Edits to a minibinder against DksA

The target was the RNA polymerase-binding transcription factor DksA from Pseudomonadota.

Target sequence: MSEPITLPEGYQPSEEETYMNDYQLEFFRRRLLAWKNELQQEENHASELLQENDWRQADDVDRASLESDTTLELRTTERYHKLIKKIDEALERIQDGSFGYCDETGEEIGLKRLLARPIATLSIEAKERQERLEKQHRKS

Starting binder sequence: SREIKIKNTLDQLEIYIKAYRSLEEKDEADGDDVSEEIREDRQEEREDRALEMPFYRRLLEEYLAQ

Here is the predicted structure of the unmutated complex.
């Protein structure tokens, strides 16, 4: 494995350094790992709430609330699981050196987009291009 | 330090709010002129961000309590 990376206190990725250098990669790695750990705790809690006893407690609410709460709980558990998989995929990209580069074009995704969505695999430009092409296909 | 951690966490929360607003602006501009695939993709992003916000909120509370 690579050497441990010590980040300066308060380090934030900037445009003035080399894109996806060791500091930037370690910053995103730490952020993804911390986020994953939190989500795993929440997923375990949500999974326990889906046990039959928790469903019975939800039944003490009015009918509209019951249907909404039950659907939300099932969707929430699926969302935690799905998101954790995306985080794992991003961590794999950091390890194999492809993090920060668009899956479709190889262009830089960009720090601004990754700070807002570190699991992104497409640049904004590539994503908008896909949407334009879909709109053209719908016309035909 | 505690002050730096608080500042960085607040900065990340601000990034979240701006990203959410940008998504809402895009939906408003496009209206019904998008495919189901685009609509689902934007919804998935909203759901992912909804799971990110509580994490940063708890982190901020933890630092403030130190």
């Amino acid at each position: 494995m690579s050497e441990p990376i010590t980040l300066p206190e308060g380090y934030q990725p900037s445009e003035e350094e080399t894109y996806m250098n060791d500091y930037q990669l370690e910053f995103f790695r730490r952020r993804l790992l911390a986020w994953k750990n939190e989500l795993q705790q929440e997923e375990n809690h949500a999974s326990e709430l889906l046990q039959e006893n928790d469903w019975r407690q939800a039944d003490d609410v009015d009918r509209a609330s019951l249907e909404s709460d039950t659907t939300l709980e099932l969707r929430t558990t699926e969302r935690y699981h799905k998101l954790i998989k995306k985080i794992d995929e991003a961590l794999e990209r950091i390890q194999d050196g492809s993090f920060g580069y668009c899956d479709e074009t190889g262009e830089e995704i960009g720090l601004k987009r990754l700070l807002a969505r570190p699991i992104a695999t497409l640049s904004i430009e590539a994503k908008e291009r896909q949407e334009r092409l879909e709109k053209q296909h719908r016309k035909s | 330090s505690r002050e730096i951690k608080i500042k960085n966490t607040l900065d990340q929360l601000e990034i979240y709010i701006k990203a959410y607003r940008s998504l809402e602006e895009k939906d408003e501009a496009d209206g019904d002129d998008v495919s189901e695939e685009i609509r689902e993709d934007r919804q998935e992003e909203r759901e992912d961000r909804a799971l990110e916000m509580p994490f940063y909120r708890r982190l901020l509370e933890e630092y403030l309590a130190q």

All structures and binding effects described here were predicted by computation, and none were measured.

Mutant 1. The edit was D48→E, in the binder's second helix. D48 had rested against target L83 and formed salt bridges with target K86 and R117. Predicted binding was stronger, and the mutant became the parent sequence. E48 kept the same partners, while binder E45 gained salt bridges to target R113 and R117. Glutamate carries the same charge one carbon farther out, which probably let it reach the basic side chains more comfortably.

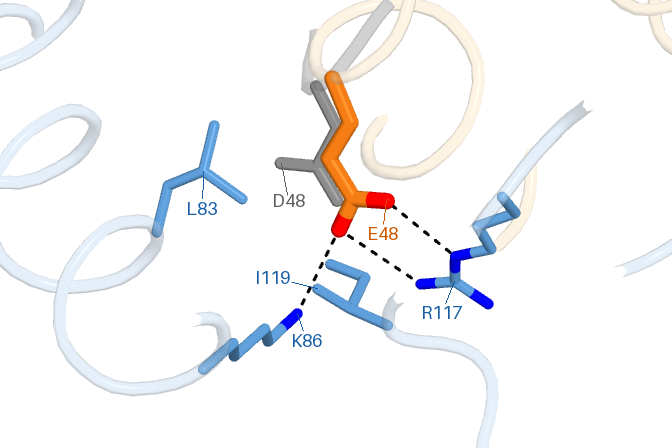
D48→E with target L83, K86, R117 and I119; in the close-ups the old side chain is gray, the new one orange and the target's residues blue. In every panel, a dashed line is a polar contact in that particular model; only those that persist from model to model count as bonds in the text.

Mutant 2. The edits were D33→N/I38→T. D33, in the loop between the binder's helices, had made a backbone hydrogen bond to target R138, and I38, in the second helix, had lain against target E131 and E134. By the model, this mutant was more likely to bind, so both edits were carried forward. N33 only grazed the target, whereas T38 stayed against E131 and hydrogen-bonded to E134. A small hydroxyl side chain plausibly suited these acidic neighbors better than a hydrocarbon did, though neither edit was tested alone.

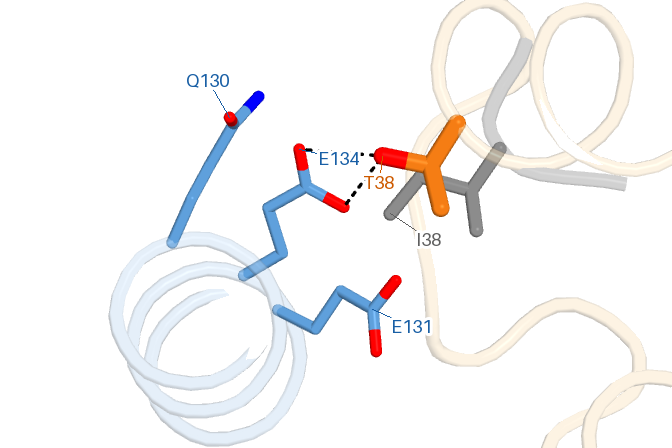
I38→T with target Q130, E131 and E134.

Mutant 3. This mutant combined Y16→N/D32→E. Y16, in the first helix, had hydrogen-bonded to target R31 and leaned on R31 and A116, and the backbone of loop residue D32 had bonded to target R138. Predicted binding weakened, and the parent sequence was retained. N16 made no lasting contact, E32 only brushed R138, and binder I15 lost target L115. The first helix may have sat less snugly without the aromatic ring, but the pair left the cause uncertain.

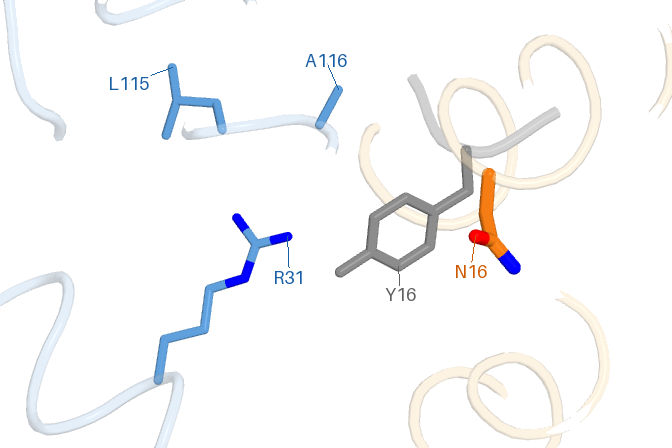
Y16→N with target R31, L115 and A116.

Mutant 4. The edits T38→L/E52→V both fell in the second helix. T38 had touched target E131 and hydrogen-bonded to E134, while E52 had paired with target R31 and lain against W35. The model rated the mutant less likely to bind, and it was dropped. L38 contacted target E131, E134 and K135, and V52 still met W35, but the hydrogen bond and salt bridge were gone. Nonpolar contact apparently did not make up for polar bonds to these charged residues.

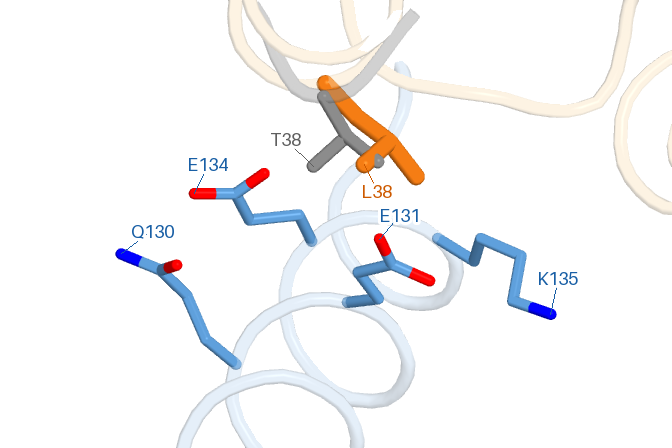
T38→L with target Q130, E131, E134 and K135.

Mutant 5. The edits were D32→N/E44→H. D32 had bonded to target R138 through its backbone, and E44, in the second helix, had formed salt bridges with target K82 and K86. Predicted binding was weaker, so neither edit was kept. N32 preserved the backbone bond, while H44 had no stable partner. A mostly neutral histidine offers lysines little attraction, which may have contributed, as may the removal of negative charge from the loop.

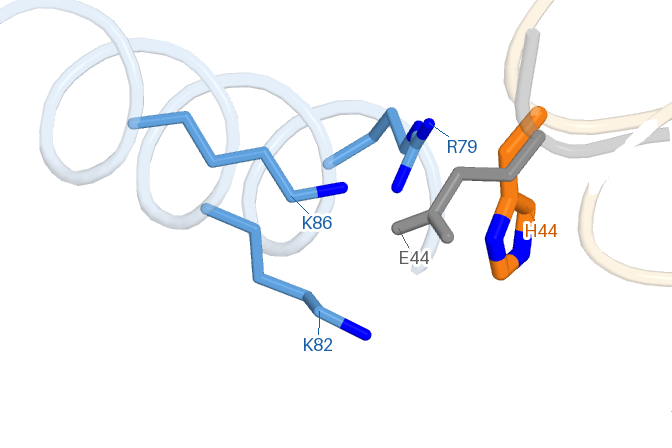
E44→H with target R79, K82 and K86.

Mutant 6. Here N33→D/F55→L restored the original loop aspartate and changed a residue late in the second helix. N33 had been at the fringe of target E134, K135 and R138, and F55 had sat on target A34 and E38. Predicted binding grew stronger, making this the parent sequence. D33 settled against target K135, and L55 reached W35 as well as A34 and E38. Leucine may have fitted beside the tryptophan more easily than a rigid ring, and an acid suited the lysine; either could have supplied the gain.

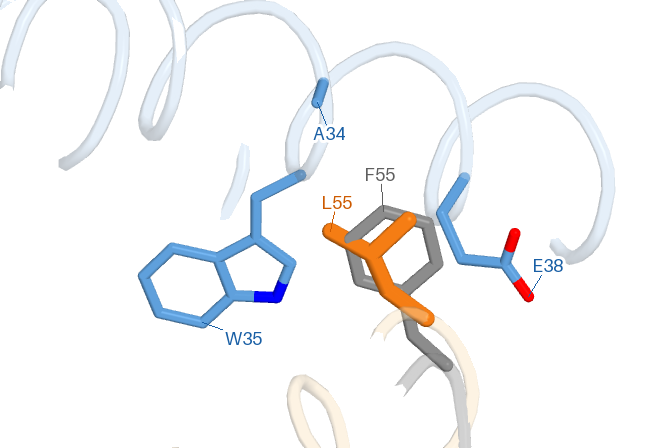
F55→L with target A34, W35 and E38.

Mutant 7. The edits were D32→E/R49→I. D32 had the backbone bond to target R138. R49, in the second helix, had lain along target A116 and R117 and hydrogen-bonded to the A116 backbone, but was also close to the positive R31. This mutant was more likely to bind, by the model, and replaced the parent sequence. E32 held no consistent contact and I49 only skimmed A116, yet binder Q12 regained a hydrogen bond to target R31 and binder D41 paired with target R117. Removing a positive charge from among the target's arginines may have outweighed the lost contacts.

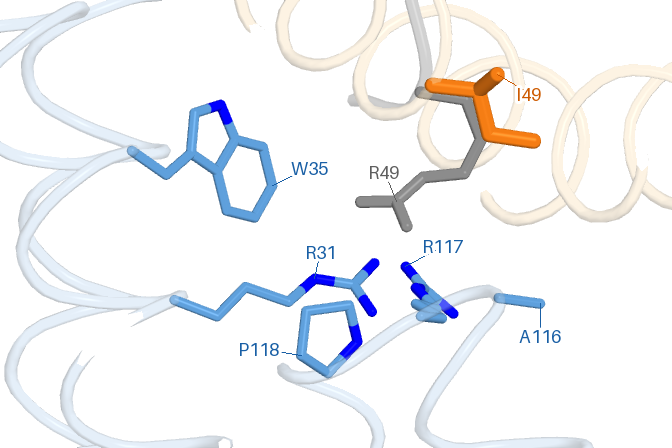
R49→I with target R31, W35, A116, R117 and P118.

Mutant 8. This mutant carried E32→V/E48→K. E32 had lacked a regular partner, whereas E48 had nestled against target W35, L83 and I119 and formed salt bridges with K86 and R117. Predicted binding was far weaker, and the edits were discarded. The binder adopted a different pose, in which neither new residue held on to the target. Repulsion of the lysine by K86 and R117 was the likeliest cause.

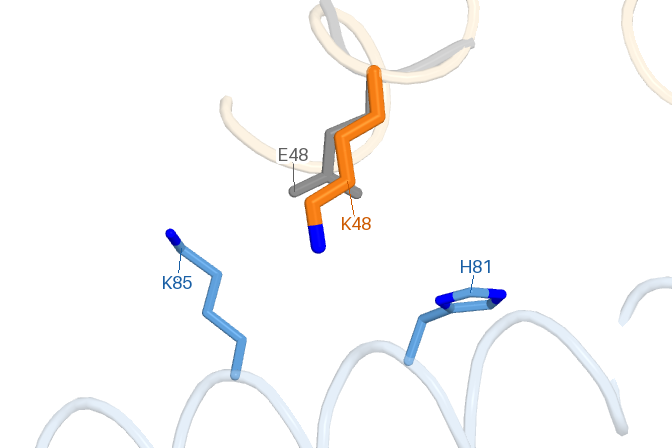
E48→K with target H81 and K85, the old binder superimposed on the new pose.

Mutant 9. The edits were S35→R/R42→N. Loop residue S35 had touched target E134 and hydrogen-bonded to it through side chain and backbone, and R42, in the second helix, had paired with target E131. The modelled likelihood of binding fell sharply, and the parent sequence stood. R35 still touched E134 but made no hydrogen bond or salt bridge, and N42 bonded to target K127 instead of E131. Despite its complementary charge, arginine may have been too bulky for the serine's place, although this pair alone could not establish that.

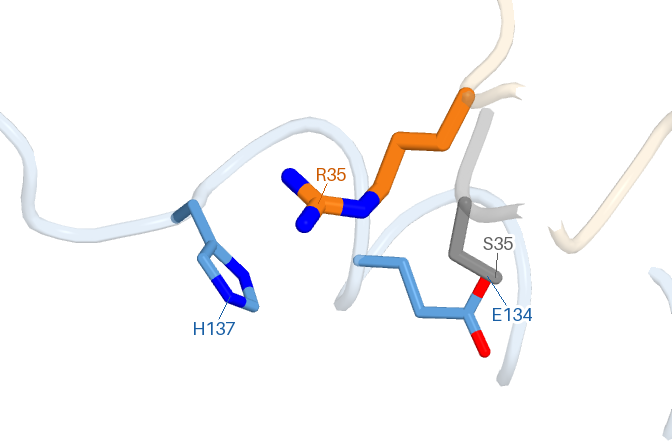
S35→R with target E134 and H137.

Mutant 10. The edits were E48→F/E52→D. E48 had bridged target K86 and R117 beside W35, L83 and I119, and E52 had paired with target R31 while resting on W35. Much weaker binding was predicted, and the mutant was set aside. F48 lay against target W35, A116 and P118 with no salt bridges, and D52 scarcely reached R31. The ring could not satisfy the basic residues, and aspartate seemed too short, so both edits probably cost something.

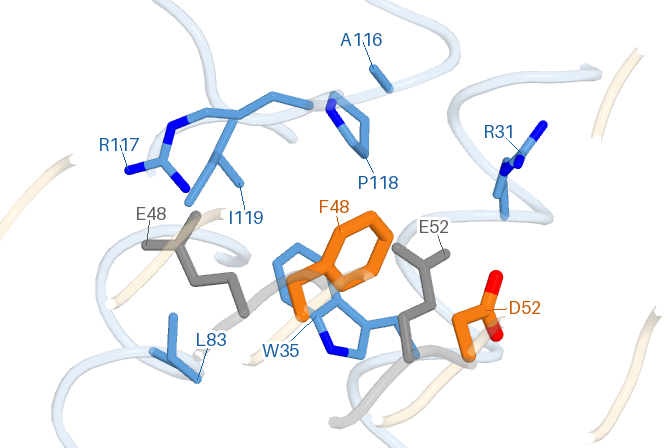
E48→F/E52→D with target R31, W35, L83, A116, R117, P118 and I119.

Mutant 11. The edits were Y16→N/E37→K. In this parent sequence Y16 had only hydrogen-bonded to target R31, and E37, early in the second helix, had made no persistent contact. Predicted binding was stronger, and both edits were adopted. N16 touched the target only lightly, while K37 lay against target E134 and formed a salt bridge with it. Binder D33 also paired with target K135. The charge reversal beside E134 was a plausible source of the gain. Y16→N and D32→E, unfavorable together in mutant 3, were now both in the parent sequence, so their effects seemed to depend on the surrounding edits.

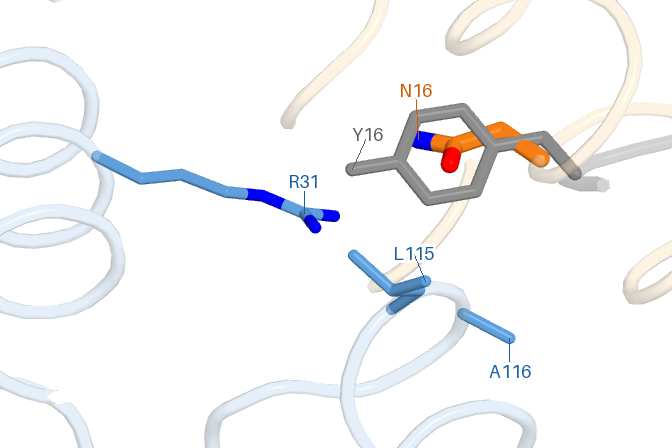
Y16→N with target R31, L115 and A116.

Mutant 12. The single edit R42→N replaced the arginine that had paired with target E131. Predicted binding was essentially unchanged, and the parent sequence was kept. N42 hydrogen-bonded to target K127, and binder K26 switched from target E128 to E131, perhaps compensating. This pointed to S35→R as the main liability in mutant 9, although the parent sequences differed.

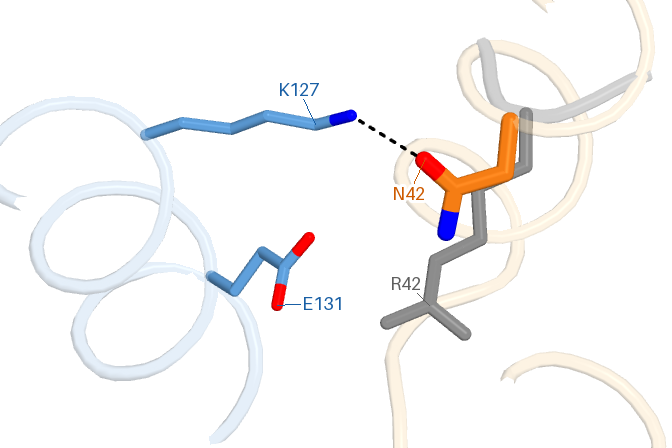
R42→N with target K127 and E131.

Mutant 13. The edits were I4→K/E48→V. I4, in the first helix, had just brushed target G10, and E48 had contacted target L83, K86 and R117. By the model, the mutant was far less likely to bind, and it was not kept. No reliable pose emerged, so new contacts could not be assigned. Valine has neither glutamate's reach nor its charge, and the result matched the other mutants lacking an acid at 48, though each carried a second edit.

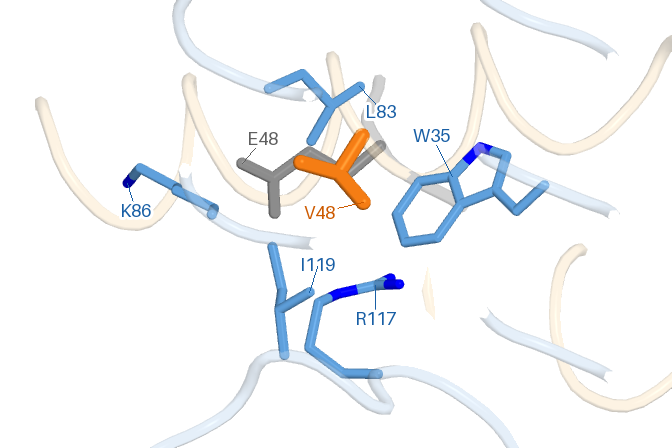
E48→V with target W35, L83, K86, R117 and I119.

Mutant 14. This mutant paired V34→W/E44→Y. Loop residue V34 had grazed target R138, and E44 had bridged target K82 and K86. Predicted binding stayed about level, leaving the parent sequence in place. W34 spread over target E131 and K135 and made a backbone bond to R138, while Y44 leaned on target R79. The added aromatic contact may have offset the lost salt bridges, including that of binder D33 with target K135. An acid at 44 thus appeared replaceable, at least in this combination.

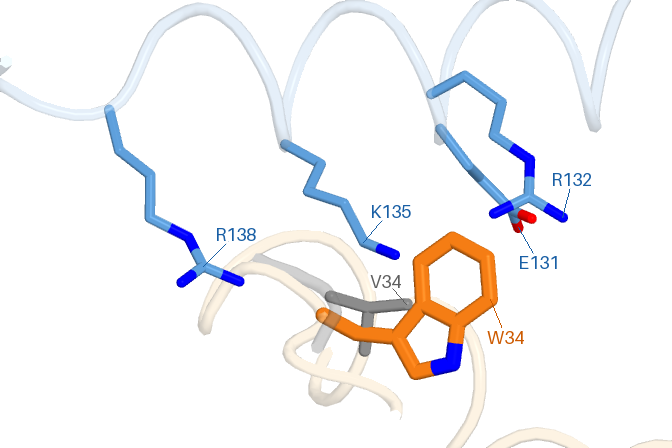
V34→W with target E131, R132, K135 and R138.

Mutant 15. The edits were Q12→Y/L51→A. Binder Q12, in the first helix, had hydrogen-bonded to target R31 and the L115 backbone. L51, in the second, had sat against target R79, Y80 and L83, with a backbone bond to W35. Predicted binding was much weaker, and the mutant was rejected. Y12 touched target L115 and bonded to the target's own Q12 instead, while A51 made only faint contact with W35, L39 and L83. Alanine probably left a hydrophobic patch underfilled, and the loss of the glutamine's bonds may have added to the cost.

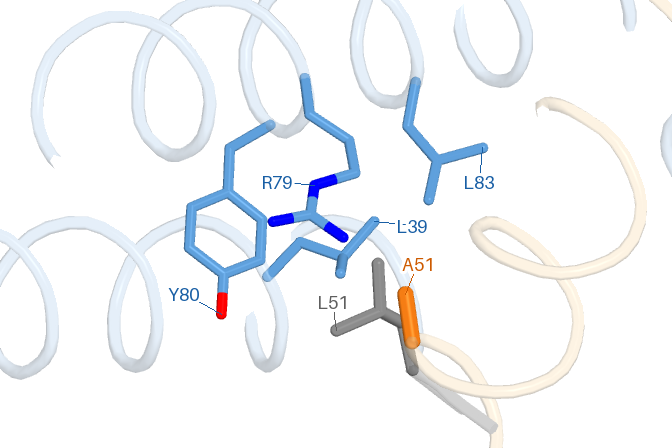
L51→A with target L39, R79, Y80 and L83.

Mutant 16. The edits were D33→Q/Y56→W. D33 had paired with target K135, and Y56, in the second helix, had hydrogen-bonded to target R31. The model showed no clear change in the likelihood of binding, so the parent sequence remained. Q33 made only glancing contacts, but binder D30 took over the salt bridge to K135, and W56 lay against R31. These substitute interactions may have balanced the losses.

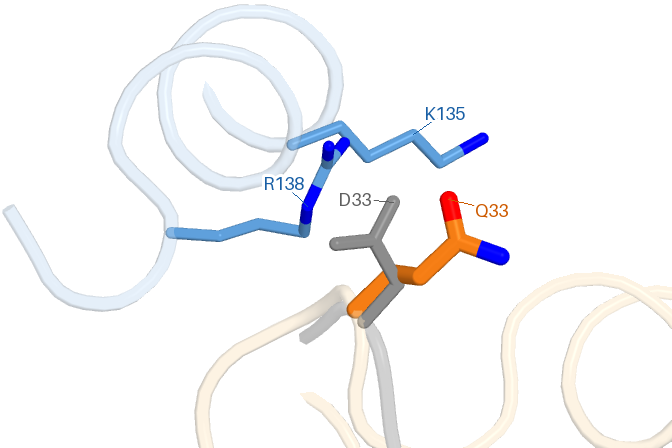
D33→Q with target K135 and R138, the old binder superimposed on the new pose.

Mutant 17. The edits were S35→A/E45→Y. S35 had by now only rested against target E134, and E45, in the second helix, had lain along target R117 and formed a salt bridge with it. Predicted binding was about the same, and the edits were not carried forward. A35 and Y45 stayed against those respective partners, though the salt bridge was lost. Alanine's small size and the tyrosine ring's contact with arginine probably preserved enough of the fit.

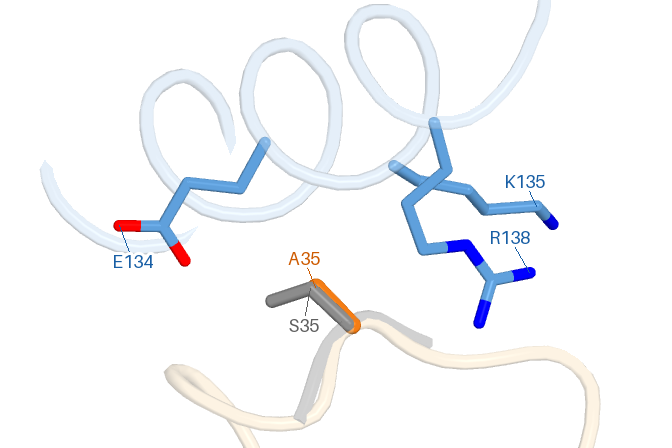
S35→A with target E134, K135 and R138.

The best design overall was mutant 11, carrying Y16→N/D32→E/E37→K/I38→T/D48→E/R49→I/F55→L. It had a confidently modelled interface and was predicted to be far more likely to bind than the starting binder.

Final sequence: SREIKIKNTLDQLEINIKAYRSLEEKDEADGEDVSEKTREDRQEEREEIALEMPLYRRLLEEYLAQ

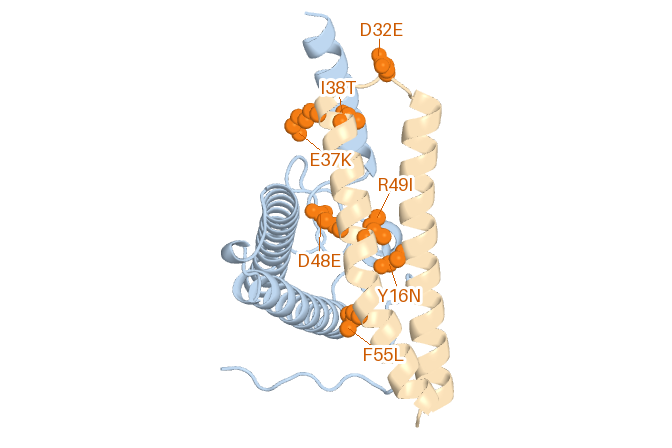
The final complex, with the target pale blue, the binder pale orange and the side chains that differ from the start as orange spheres.

The predictions favored an interface carried mainly by the binder's second helix. The clearest preference was for glutamate at binder position 48, reaching past target L83 to K86 and R117. Around it, they favored leucine at 51 against target Y80 and L83, leucine at 55 against target A34 and W35, glutamate at 52 and glutamine at 12 for target R31, and an uncharged residue at 49. Facing target E131 and E134, they favored a small residue at binder 35, lysine at 37 and threonine at 38. Binder positions 33, 34, 42, 44, 45 and 56 tolerated some substitutions. The changes to avoid, mostly inferred from paired edits, were a basic or nonpolar residue at 48, a shortened side chain at 51 or 52, and a bulky one at 35.